The target is an amino acid-binding protein from Desulfovibrionaceae.

Target sequence: MFDRNVTKVVQDCILDSGIQAKVVAEKINKPYSTLMREINPFDASAKLGAETLLEIMKVTDDIRPLQFMAMEMGYDLDTGTA

Starting antibody Fv, numbered sequentially along each chain: VH: QVQLVQSGAEVKKPGSSVKVSCKASGGNLDNLIISWVRQAPGQGLEWMGWIRTSTGNTNYAQKFQGRVIITADESSNTAYMELNSLKSEDTAVYYCAKLPTEIKLVPPGSTYFDPPIWGQGTMVTVSS VL: DIVLTQTPLSLPVSLGDQASISCRSSQSLVAYYGNTYIHWYLQKPGQSPKLLIYKTSNRASGVPDRFSGSGSGTDFTLKISRVEAEDLGVYFCSQSSGNRRWTFGAGTKLELK

A model of the two together, with the target as the first chain:
């Protein structure tokens, strides 16, 4: 379940960013408690919206959610990083 | 053909700060990712953090969080790495490297690759 | 962050020997969000690292075919089929992913016996 859940990948963007989750919430204009529910992969009732996913990738400069989606569609997203 | 030219060697006392510059030539510094890596004498490479020059977004290695500040000035085509509260363990060669910002959607197994471009390194010696 | 563990840390050789260097990652580089790759660098004294092998097994431009890379998952290997004097130096594996957090192995010094 976790291994194929884009919500977990988005949570990892925030956890790995070095930016506090409260600050991320402020930058994307979303209440902190709402953001935490939406990125919780265990919370089946809270949905992570496409616009929120995009804003998190922009704020963290982390494209792993996009890599996940590319792989699910049969592609590889080349970051060009050594 | 972007080249990265770093500032000259520095000798610092413990507790002080150092600011190393990394100037792009043969191109400009708009919308690049500049990464900083250090190497203590006889030791391995240690990633410190990166900056996206177009946005000022940074990401720091946990070891350096709170001590390192990475900035960029597009008008001078220069990125900077500042390391505060220096200790003798911070004696190292400090490198900047330009990472590709271009992301490509490719078939699995593609051999496409855009290698990093490294600066020449800046020796920082911290001694009492 | 992914930790890369290189072995051996020092590899004494005679010219003409085969050399083999291992890099083990703390987690699989075939991640559920896409692949990341091991790259190999050679660094000579006073120089910046130079890319040898990218994406596990591809030789960078100008790299002789005596260099080869292989591996998958957590275990990766760089091989030199016949060591020449110009091959001496320190070899590093590296990896990065979509957050561009960059990690390196500790290095393997290839040196004459």
């Amino acid at each position: 379940m976790f291994d194929r859940n884009v919500t977990k990948v988005v949570q990892d963007c925030i956890l790995d960013s070095g930016i506090q989750a409260k600050v991320v919430a402020e930058k994307i204009n979303k209440p902190y408690s709402t953001l935490m529910r939406e990125i919780n992969p265990f919370d089946a009732s809270a949905k992570l919206g496409a616009e929120t996913l995009l804003e998190i990738m922009k704020v963290t400069d982390d494209i792993r959610p996009l890599q996940f989606m590319a792989m699910e569609m049969g592609y590889d997203l080349d970051t060009g990083t050594a | 053909q972007v080249q990265l030219v770093q500032s000259g060697a520095e000798v610092k006392k413990p507790g002080s700060s150092v600011k190393v510059s990394c100037k792009a030539s043969g191109g400009n510094l708009d919308n690049l990712i500049i990464s900083w890596v250090r190497q203590a004498p006889g030791q391995g490479l240690e990633w410190m953090g990166w900056i996206r020059t177009s946005t000022g977004n940074t990401n720091y290695a946990q070891k350096f969080q709170g001590r390192v500040i990475i900035t960029a000035d597009e008008s001078s085509n220069t990125a900077y790495m500042e390391l505060n509260s220096l200790k003798s363990e911070d004696t190292a060669v400090y490198y900047c490297a330009k990472l590709p910002t271009e992301i490509k959607l490719v078939p699995p197994g593609s051999t496409y690759f855009d290698p990093p471009i490294w600066g020449q390194g800046t020796m920082v010696t911290v001694s009492s | 962050d992914i930790v890369l563990t290189q072995t051996p840390l020092s590899l004494p050789v005679s010219l003409g020997d085969q050399a083999s260097i291992s890099c083990r990652s703390s987690q699989s580089l075939v991640a559920y969000y896409g692949n990341t790759y091991i790259h190999w660098y050679l660094q000579k004294p006073g120089q910046s690292p130079k890319l040898l092998i990218y994406k596990t097994s591809n030789r960078a431009s100008g790299v002789p075919d005596r260099f080869s890379g292989s591996g998958s998952g957590t275990d990766f290997t760089l091989k030199i089929s016949r060591v020449e004097a110009e091959d001496l130096g320190v070899y590093f594996c590296s990896q990065s992913s979509g957050n561009r957090r960059w990690t390196f192995g500790a290095g393997t010094k290839l040196e004459l016996k």

Every structure here is computed, and every binding outcome is inferred from those structures rather than measured.

The first variant combines heavy-chain E102D and K104R with light-chain S96A, and is predicted to be harmless. Heavy-chain position 104 hydrogen-bonds to target Asp78 through its backbone, which arginine does as readily as lysine. Heavy-chain position 102 stays peripheral, and light-chain Ala96 gives up the serine's packing on target Thr81. The starting design is retained.

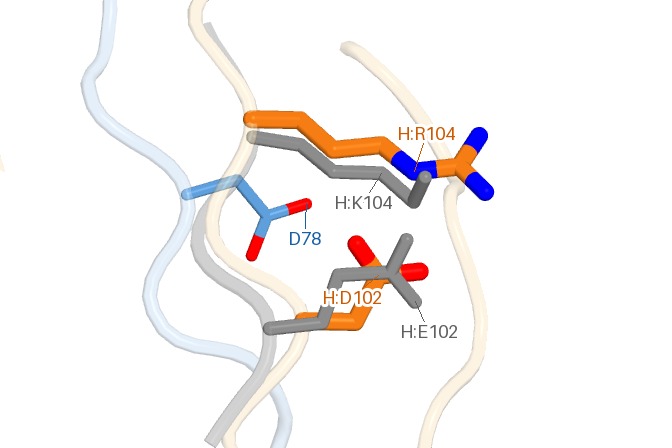
Heavy-chain K104R and E102D near target Asp78, with old side chains in gray, new ones in orange and target residues in blue. Throughout, dashed lines are the polar contacts of just the one model drawn; the text goes by what most predictions agree on, which may be fewer bonds.

With heavy-chain Y112F and light-chain Y33F and W102L, the modelled interface improves. Heavy-chain Phe112, in CDR-H3, extends its packing from target Asp78 to Thr79 and Gly80. Light-chain Phe33, in CDR-L1, trades target Val9 and a backbone bond to Phe68 for contact with Gln67, while light-chain Leu102 largely releases target Ala82. Shedding the hydroxyls may let the rings settle differently, but credit cannot be divided. All three mutations are carried forward.

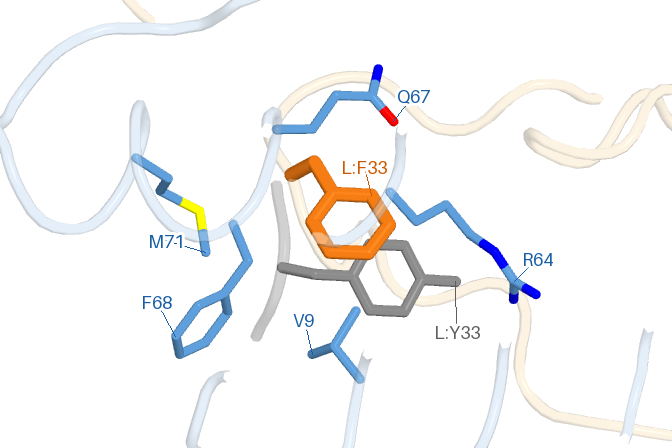
Light-chain Y33F among target Val9, Arg64, Gln67, Phe68 and Met71.

Light-chain G34R and L102M leave predicted binding about the same. The arginine forms a salt bridge with target Asp76 and lies against Met71, and the methionine reaches target Ala82. Losses elsewhere, including the bond from light-chain Tyr41 to target Ala82, may offset these gains. Neither mutation is kept.

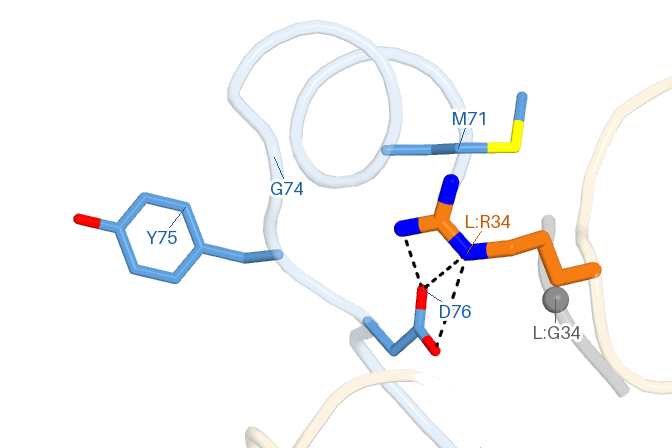
Light-chain G34R beside target Met71 and Asp76.

Heavy-chain P107G and F112W, together with light-chain L102F, are predicted to diminish binding. The tryptophan preserves the packing on target Asp78 to Gly80, and the phenylalanine meets target Thr81 and Ala82. However, heavy-chain Asn59 and Glu102 lose their bonds to target Ser17 and Gly80, respectively, and replacing proline with glycine may loosen CDR-H3.

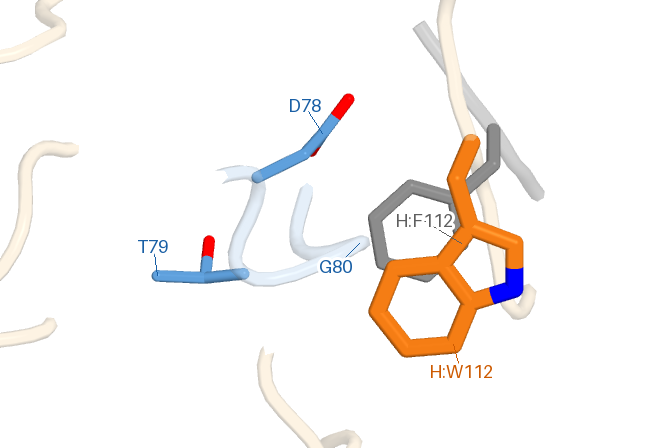
Heavy-chain F112W against target Asp78, Thr79 and Gly80.

The modelled interaction gets stronger with heavy-chain P100S and L105F. Phe105 covers target Tyr75 and Leu77 as the leucine did, and its broad ring plausibly suits this hydrophobic patch. Heavy-chain Ser100 makes less contact with the target's tail than the proline, while light-chain Tyr37 gains a hydrogen bond to target Gln67. This variant becomes the best design so far.

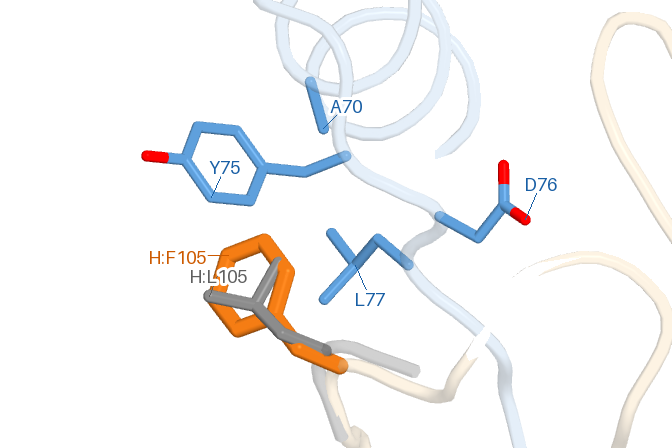
Heavy-chain L105F near target Tyr75 and Leu77.

Adding heavy-chain L99F and E102I and light-chain F33W is predicted to be harmful. The heavy-chain positions keep their contacts, and the tryptophan spreads onto target Val9 and Arg64. Yet light-chain Asn35 loses its bond to target Asp78, and light-chain Tyr37 loses bonds to target Gln67 and Thr79, so the extra bulk may disturb CDR-L1.

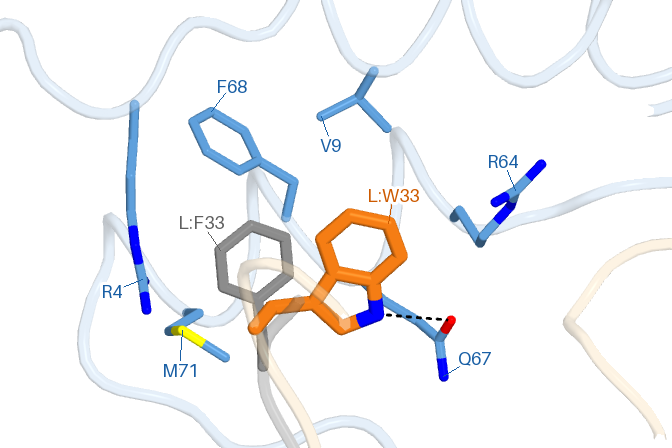
Light-chain F33W among target Val9, Arg64, Gln67, Phe68 and Met71.

Heavy-chain T111V with light-chain K55Y is predicted to diminish binding sharply. The threonine had hydrogen-bonded to target Asp78, and the lysine had formed a salt bridge with it. Valine has no hydroxyl and tyrosine no charge, so the carboxylate probably loses valuable partners, although the variant cannot be placed reliably on the target.

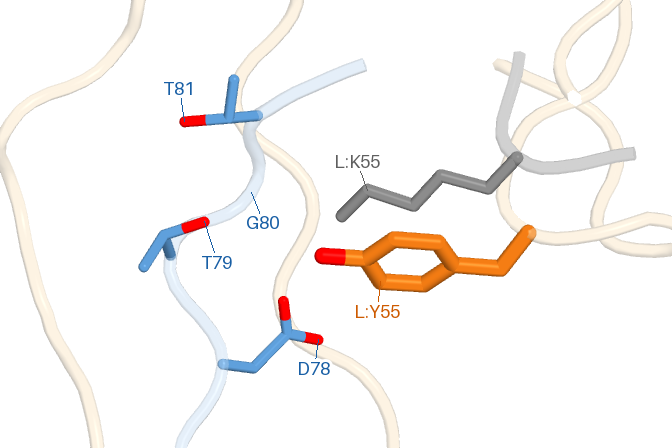
Light-chain K55Y near target Asp78 and Thr79.

The modelled interface deteriorates greatly with light-chain H39V and Y54H. His39, in CDR-L1, had rested against target Thr81 and Ala82, whereas valine reaches only Ala82. The new framework histidine still meets target Thr81. The smaller side chains may cradle the target's tail less well.

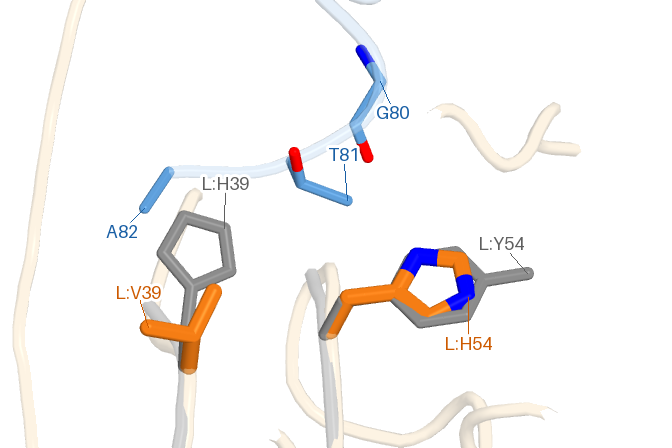
Light-chain H39V and Y54H near target Thr81 and Ala82, with the old binder laid onto the new pose.

Light-chain H39F and S96L make the modelled interaction much weaker. Phenylalanine, like valine, loses target Thr81. The leucine in CDR-L3 picks up that contact, but light-chain Tyr37 loses its bonds to target Gln67 and Thr79. Histidine's compact, polar ring may fit here in a way that hydrophobic replacements do not.

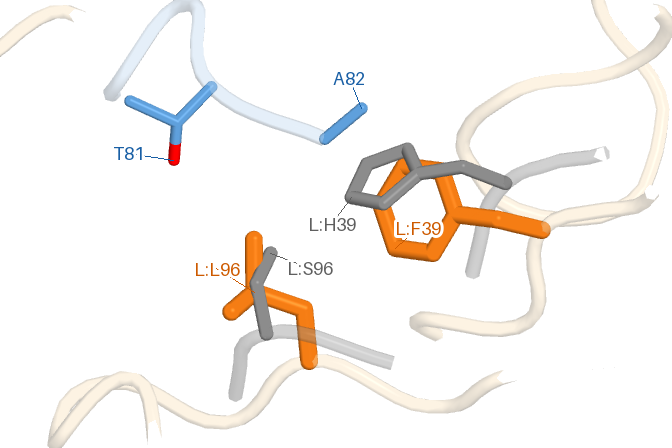
Light-chain H39F and S96L beside target Thr81 and Ala82.

Pairing light-chain H39F with heavy-chain R52Y is predicted to be very harmful. Arg52, in CDR-H2, had formed a salt bridge with target Asp61, which neutral tyrosine cannot reproduce. No dependable pose emerges, and since H39F also figured in the preceding loss, the arginine's share is uncertain.

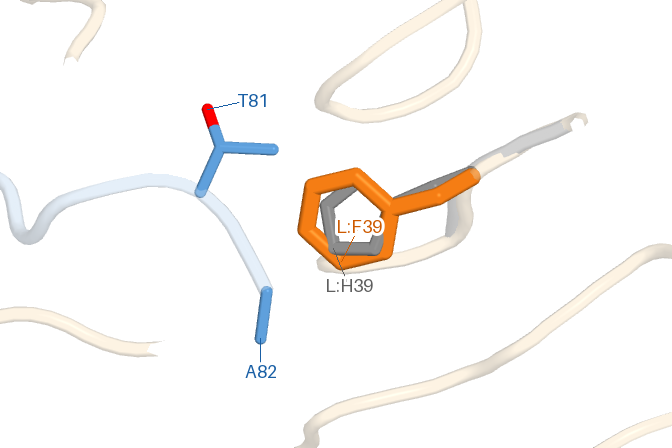
Light-chain H39F near target Thr81 and Ala82, with the variant laid onto the earlier design's pose.

With heavy-chain K104G and light-chain S94K, the modelled interface deteriorates severely, leaving the pose uncertain. Glycine could still make the backbone bond to target Asp78, but its flexibility may weaken that pairing. Alternatively, lysine may crowd the space near target Ala82, which the small serine only grazed.

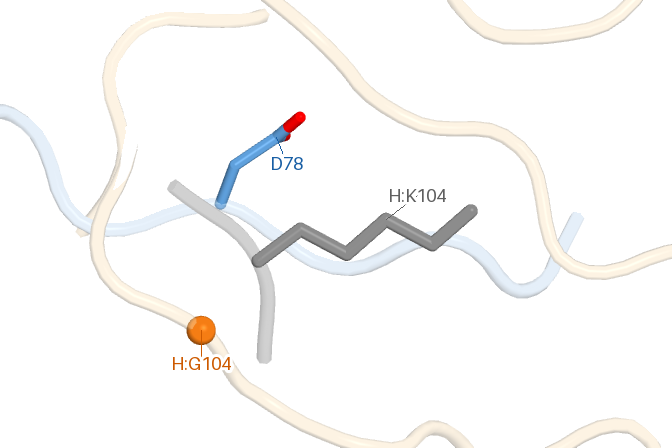
Heavy-chain K104G beside target Asp78.

Heavy-chain L99T and F112T are predicted to diminish binding substantially. Thr99 still meets target Ala82, and Thr112 hydrogen-bonds to target Asp78, but the ring's packing across target Asp78 to Gly80 disappears. A new polar bond seems a poor substitute for that broad surface.

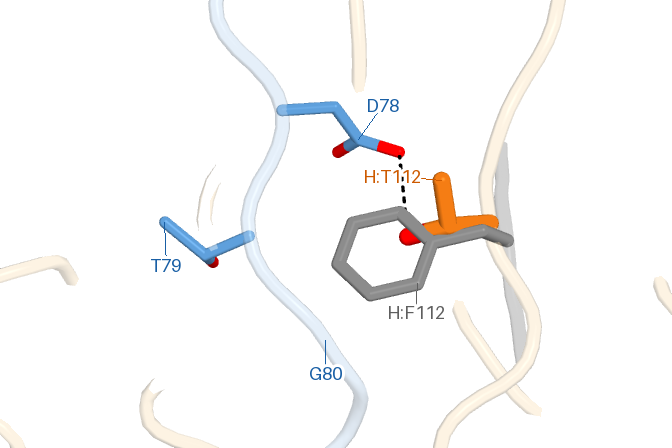
Heavy-chain F112T near target Asp78, Thr79 and Gly80.

The modelled interaction becomes far weaker with heavy-chain T111K and light-chain N35R. Both original residues hydrogen-bonded to target Asp78. The lysine scarcely reaches it, the arginine pairs with target Asp76 instead, and light-chain Tyr37 loses its bonds to target Gln67 and Thr79. Placement apparently matters more than added positive charge on this acidic stretch.

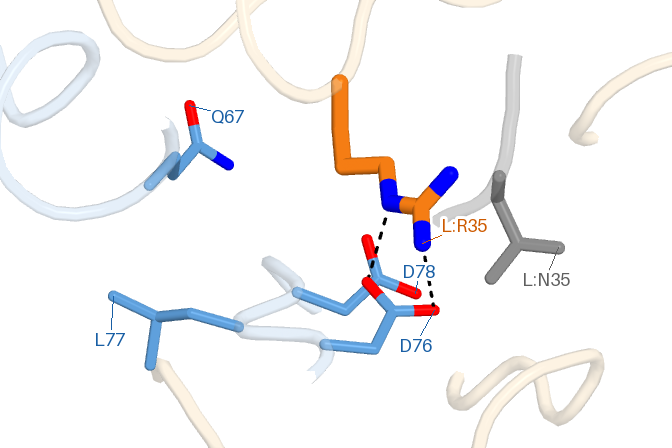
Light-chain N35R near target Asp76 and Asp78, with the old binder laid onto the new pose.

Heavy-chain K104P and light-chain F33Y are predicted to be highly harmful, and yield no trustworthy pose. Proline lacks an amide hydrogen and constrains the backbone, which could break the pairing with target Asp78. It is the likelier cause, since tyrosine at light-chain position 33 was accommodated against target Phe68 in the starting design.

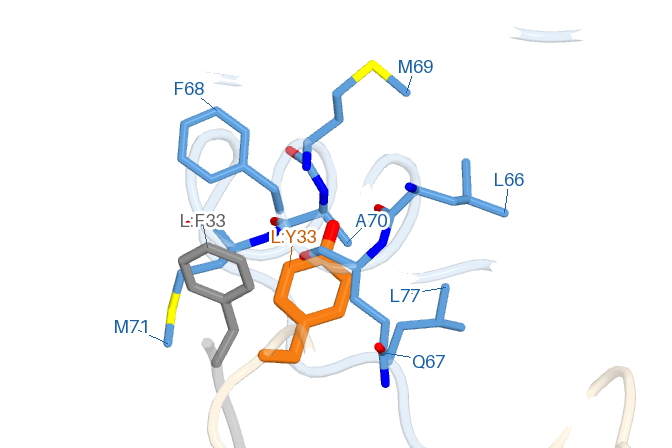
Light-chain F33Y near target Gln67, Phe68 and Met71, with the variant laid onto the earlier design's pose.

Combining heavy-chain L99F with light-chain Y37K and N99K makes the modelled interface much worse. Light-chain Tyr37 had hydrogen-bonded to target Gln67, Asp78 and Thr79, and light-chain Asn99 to the backbone of target Asp16. Flexible lysines may fail to reproduce this geometry, but without a reliable pose the cause remains open.

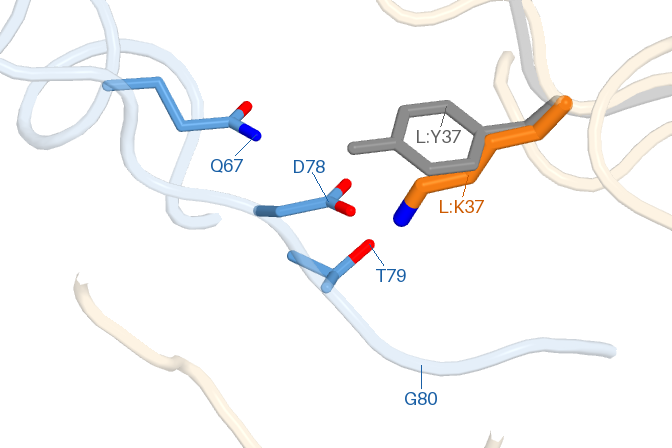
Light-chain Y37K near target Gln67, Asp78 and Thr79, with the variant laid onto the earlier design's pose.

Under light-chain Y32L and Y37N, the modelled interaction gets weaker. The leucine loses the ring's contact with target Arg4. Asparagine is polar but seems too short to replace the tyrosine's hydrogen bonds, and only brushes target Thr79.

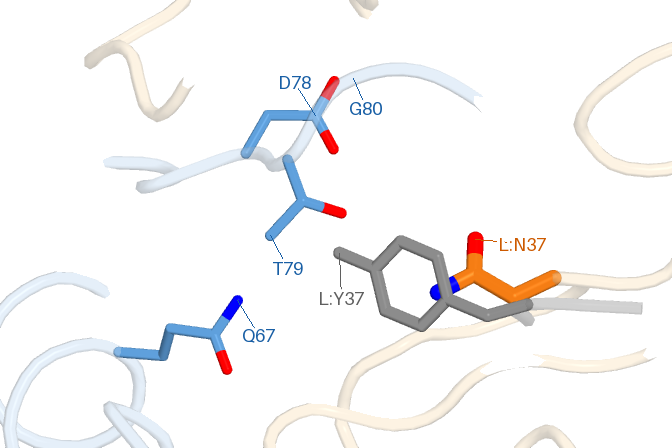
Light-chain Y37N near target Gln67, Asp78 and Thr79.

Heavy-chain N59T and D114N are predicted to diminish binding markedly, and the pose becomes unreliable. Asn59 had bonded to the backbone of target Ser17, which the shorter threonine may not reach. Heavy-chain Asp114 had little contact with the target, so the contacts do not explain any part it plays.

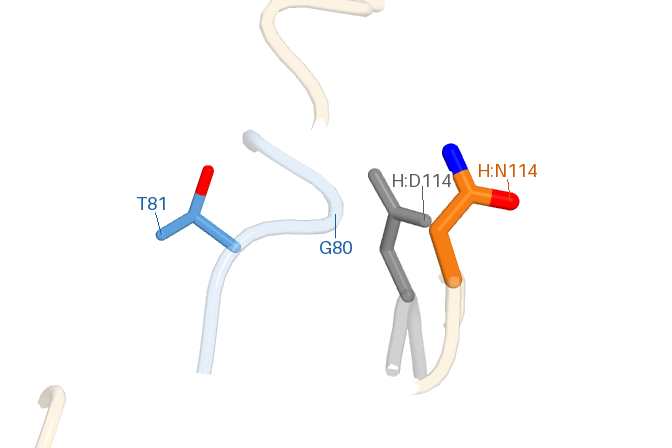
Heavy-chain D114N near target Gly80 and Thr81.

Heavy-chain F113V with light-chain G98Y is predicted to boost binding. In CDR-L3, tyrosine packs against target Arg64, offering a flat face to a side chain that glycine hardly reached. The valine remains peripheral, but nearby heavy-chain Ser100 and Asp114 gain backbone bonds to target Thr81 and Gly80, respectively. These gains may outweigh the lost light-chain bonds from Asn35 and Tyr37 to target Asp78 and Gln67. Both mutations are kept.

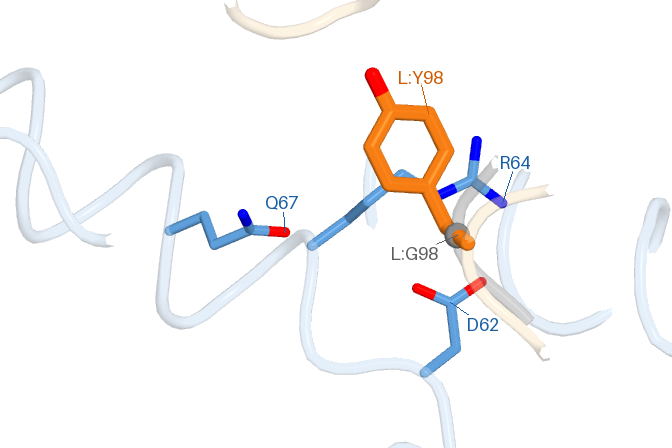
Light-chain G98Y near target Asp62, Arg64 and Gln67.

This variant is the overall best, with a confidently modelled interface and far better predicted binding than the start. It carries heavy-chain P100S, L105F, Y112F and F113V, and light-chain Y33F, G98Y and W102L.

Final design: VH: QVQLVQSGAEVKKPGSSVKVSCKASGGNLDNLIISWVRQAPGQGLEWMGWIRTSTGNTNYAQKFQGRVIITADESSNTAYMELNSLKSEDTAVYYCAKLSTEIKFVPPGSTFVDPPIWGQGTMVTVSS VL: DIVLTQTPLSLPVSLGDQASISCRSSQSLVAYFGNTYIHWYLQKPGQSPKLLIYKTSNRASGVPDRFSGSGSGTDFTLKISRVEAEDLGVYFCSQSSYNRRLTFGAGTKLELK

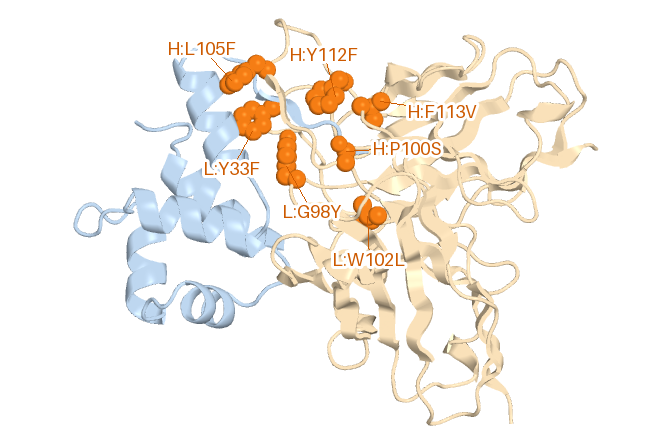
The final complex, with the target in pale blue, the binder in pale orange and side chains that differ from the start as orange spheres.

The predictions favor a binder that grips the target from Tyr75 to Ala82, although no mutation was tested alone. Heavy-chain positions 102, 104 and 106 pair with this stretch through their backbones, while hydrophobic heavy-chain Ile103, Phe105 and Phe112 cover it. Target Asp78 is best served by a short hydroxyl at heavy-chain position 111 and lysine at light-chain position 55. Light-chain Tyr37 supplies a long-reaching hydroxyl to target Thr79, and light-chain His39 supports the tail.

On the neighboring surface, the models favor aromatic rings at light-chain positions 32, 33 and 98 around target Arg64, heavy-chain Arg52 opposite target Asp61, and heavy-chain Asn59 at target Ser17. They argue against glycine or proline at heavy-chain position 104, a small residue at heavy-chain position 112, hydrophobic replacements for light-chain His39, and long cationic side chains in place of well-positioned neutral hydrogen-bond partners.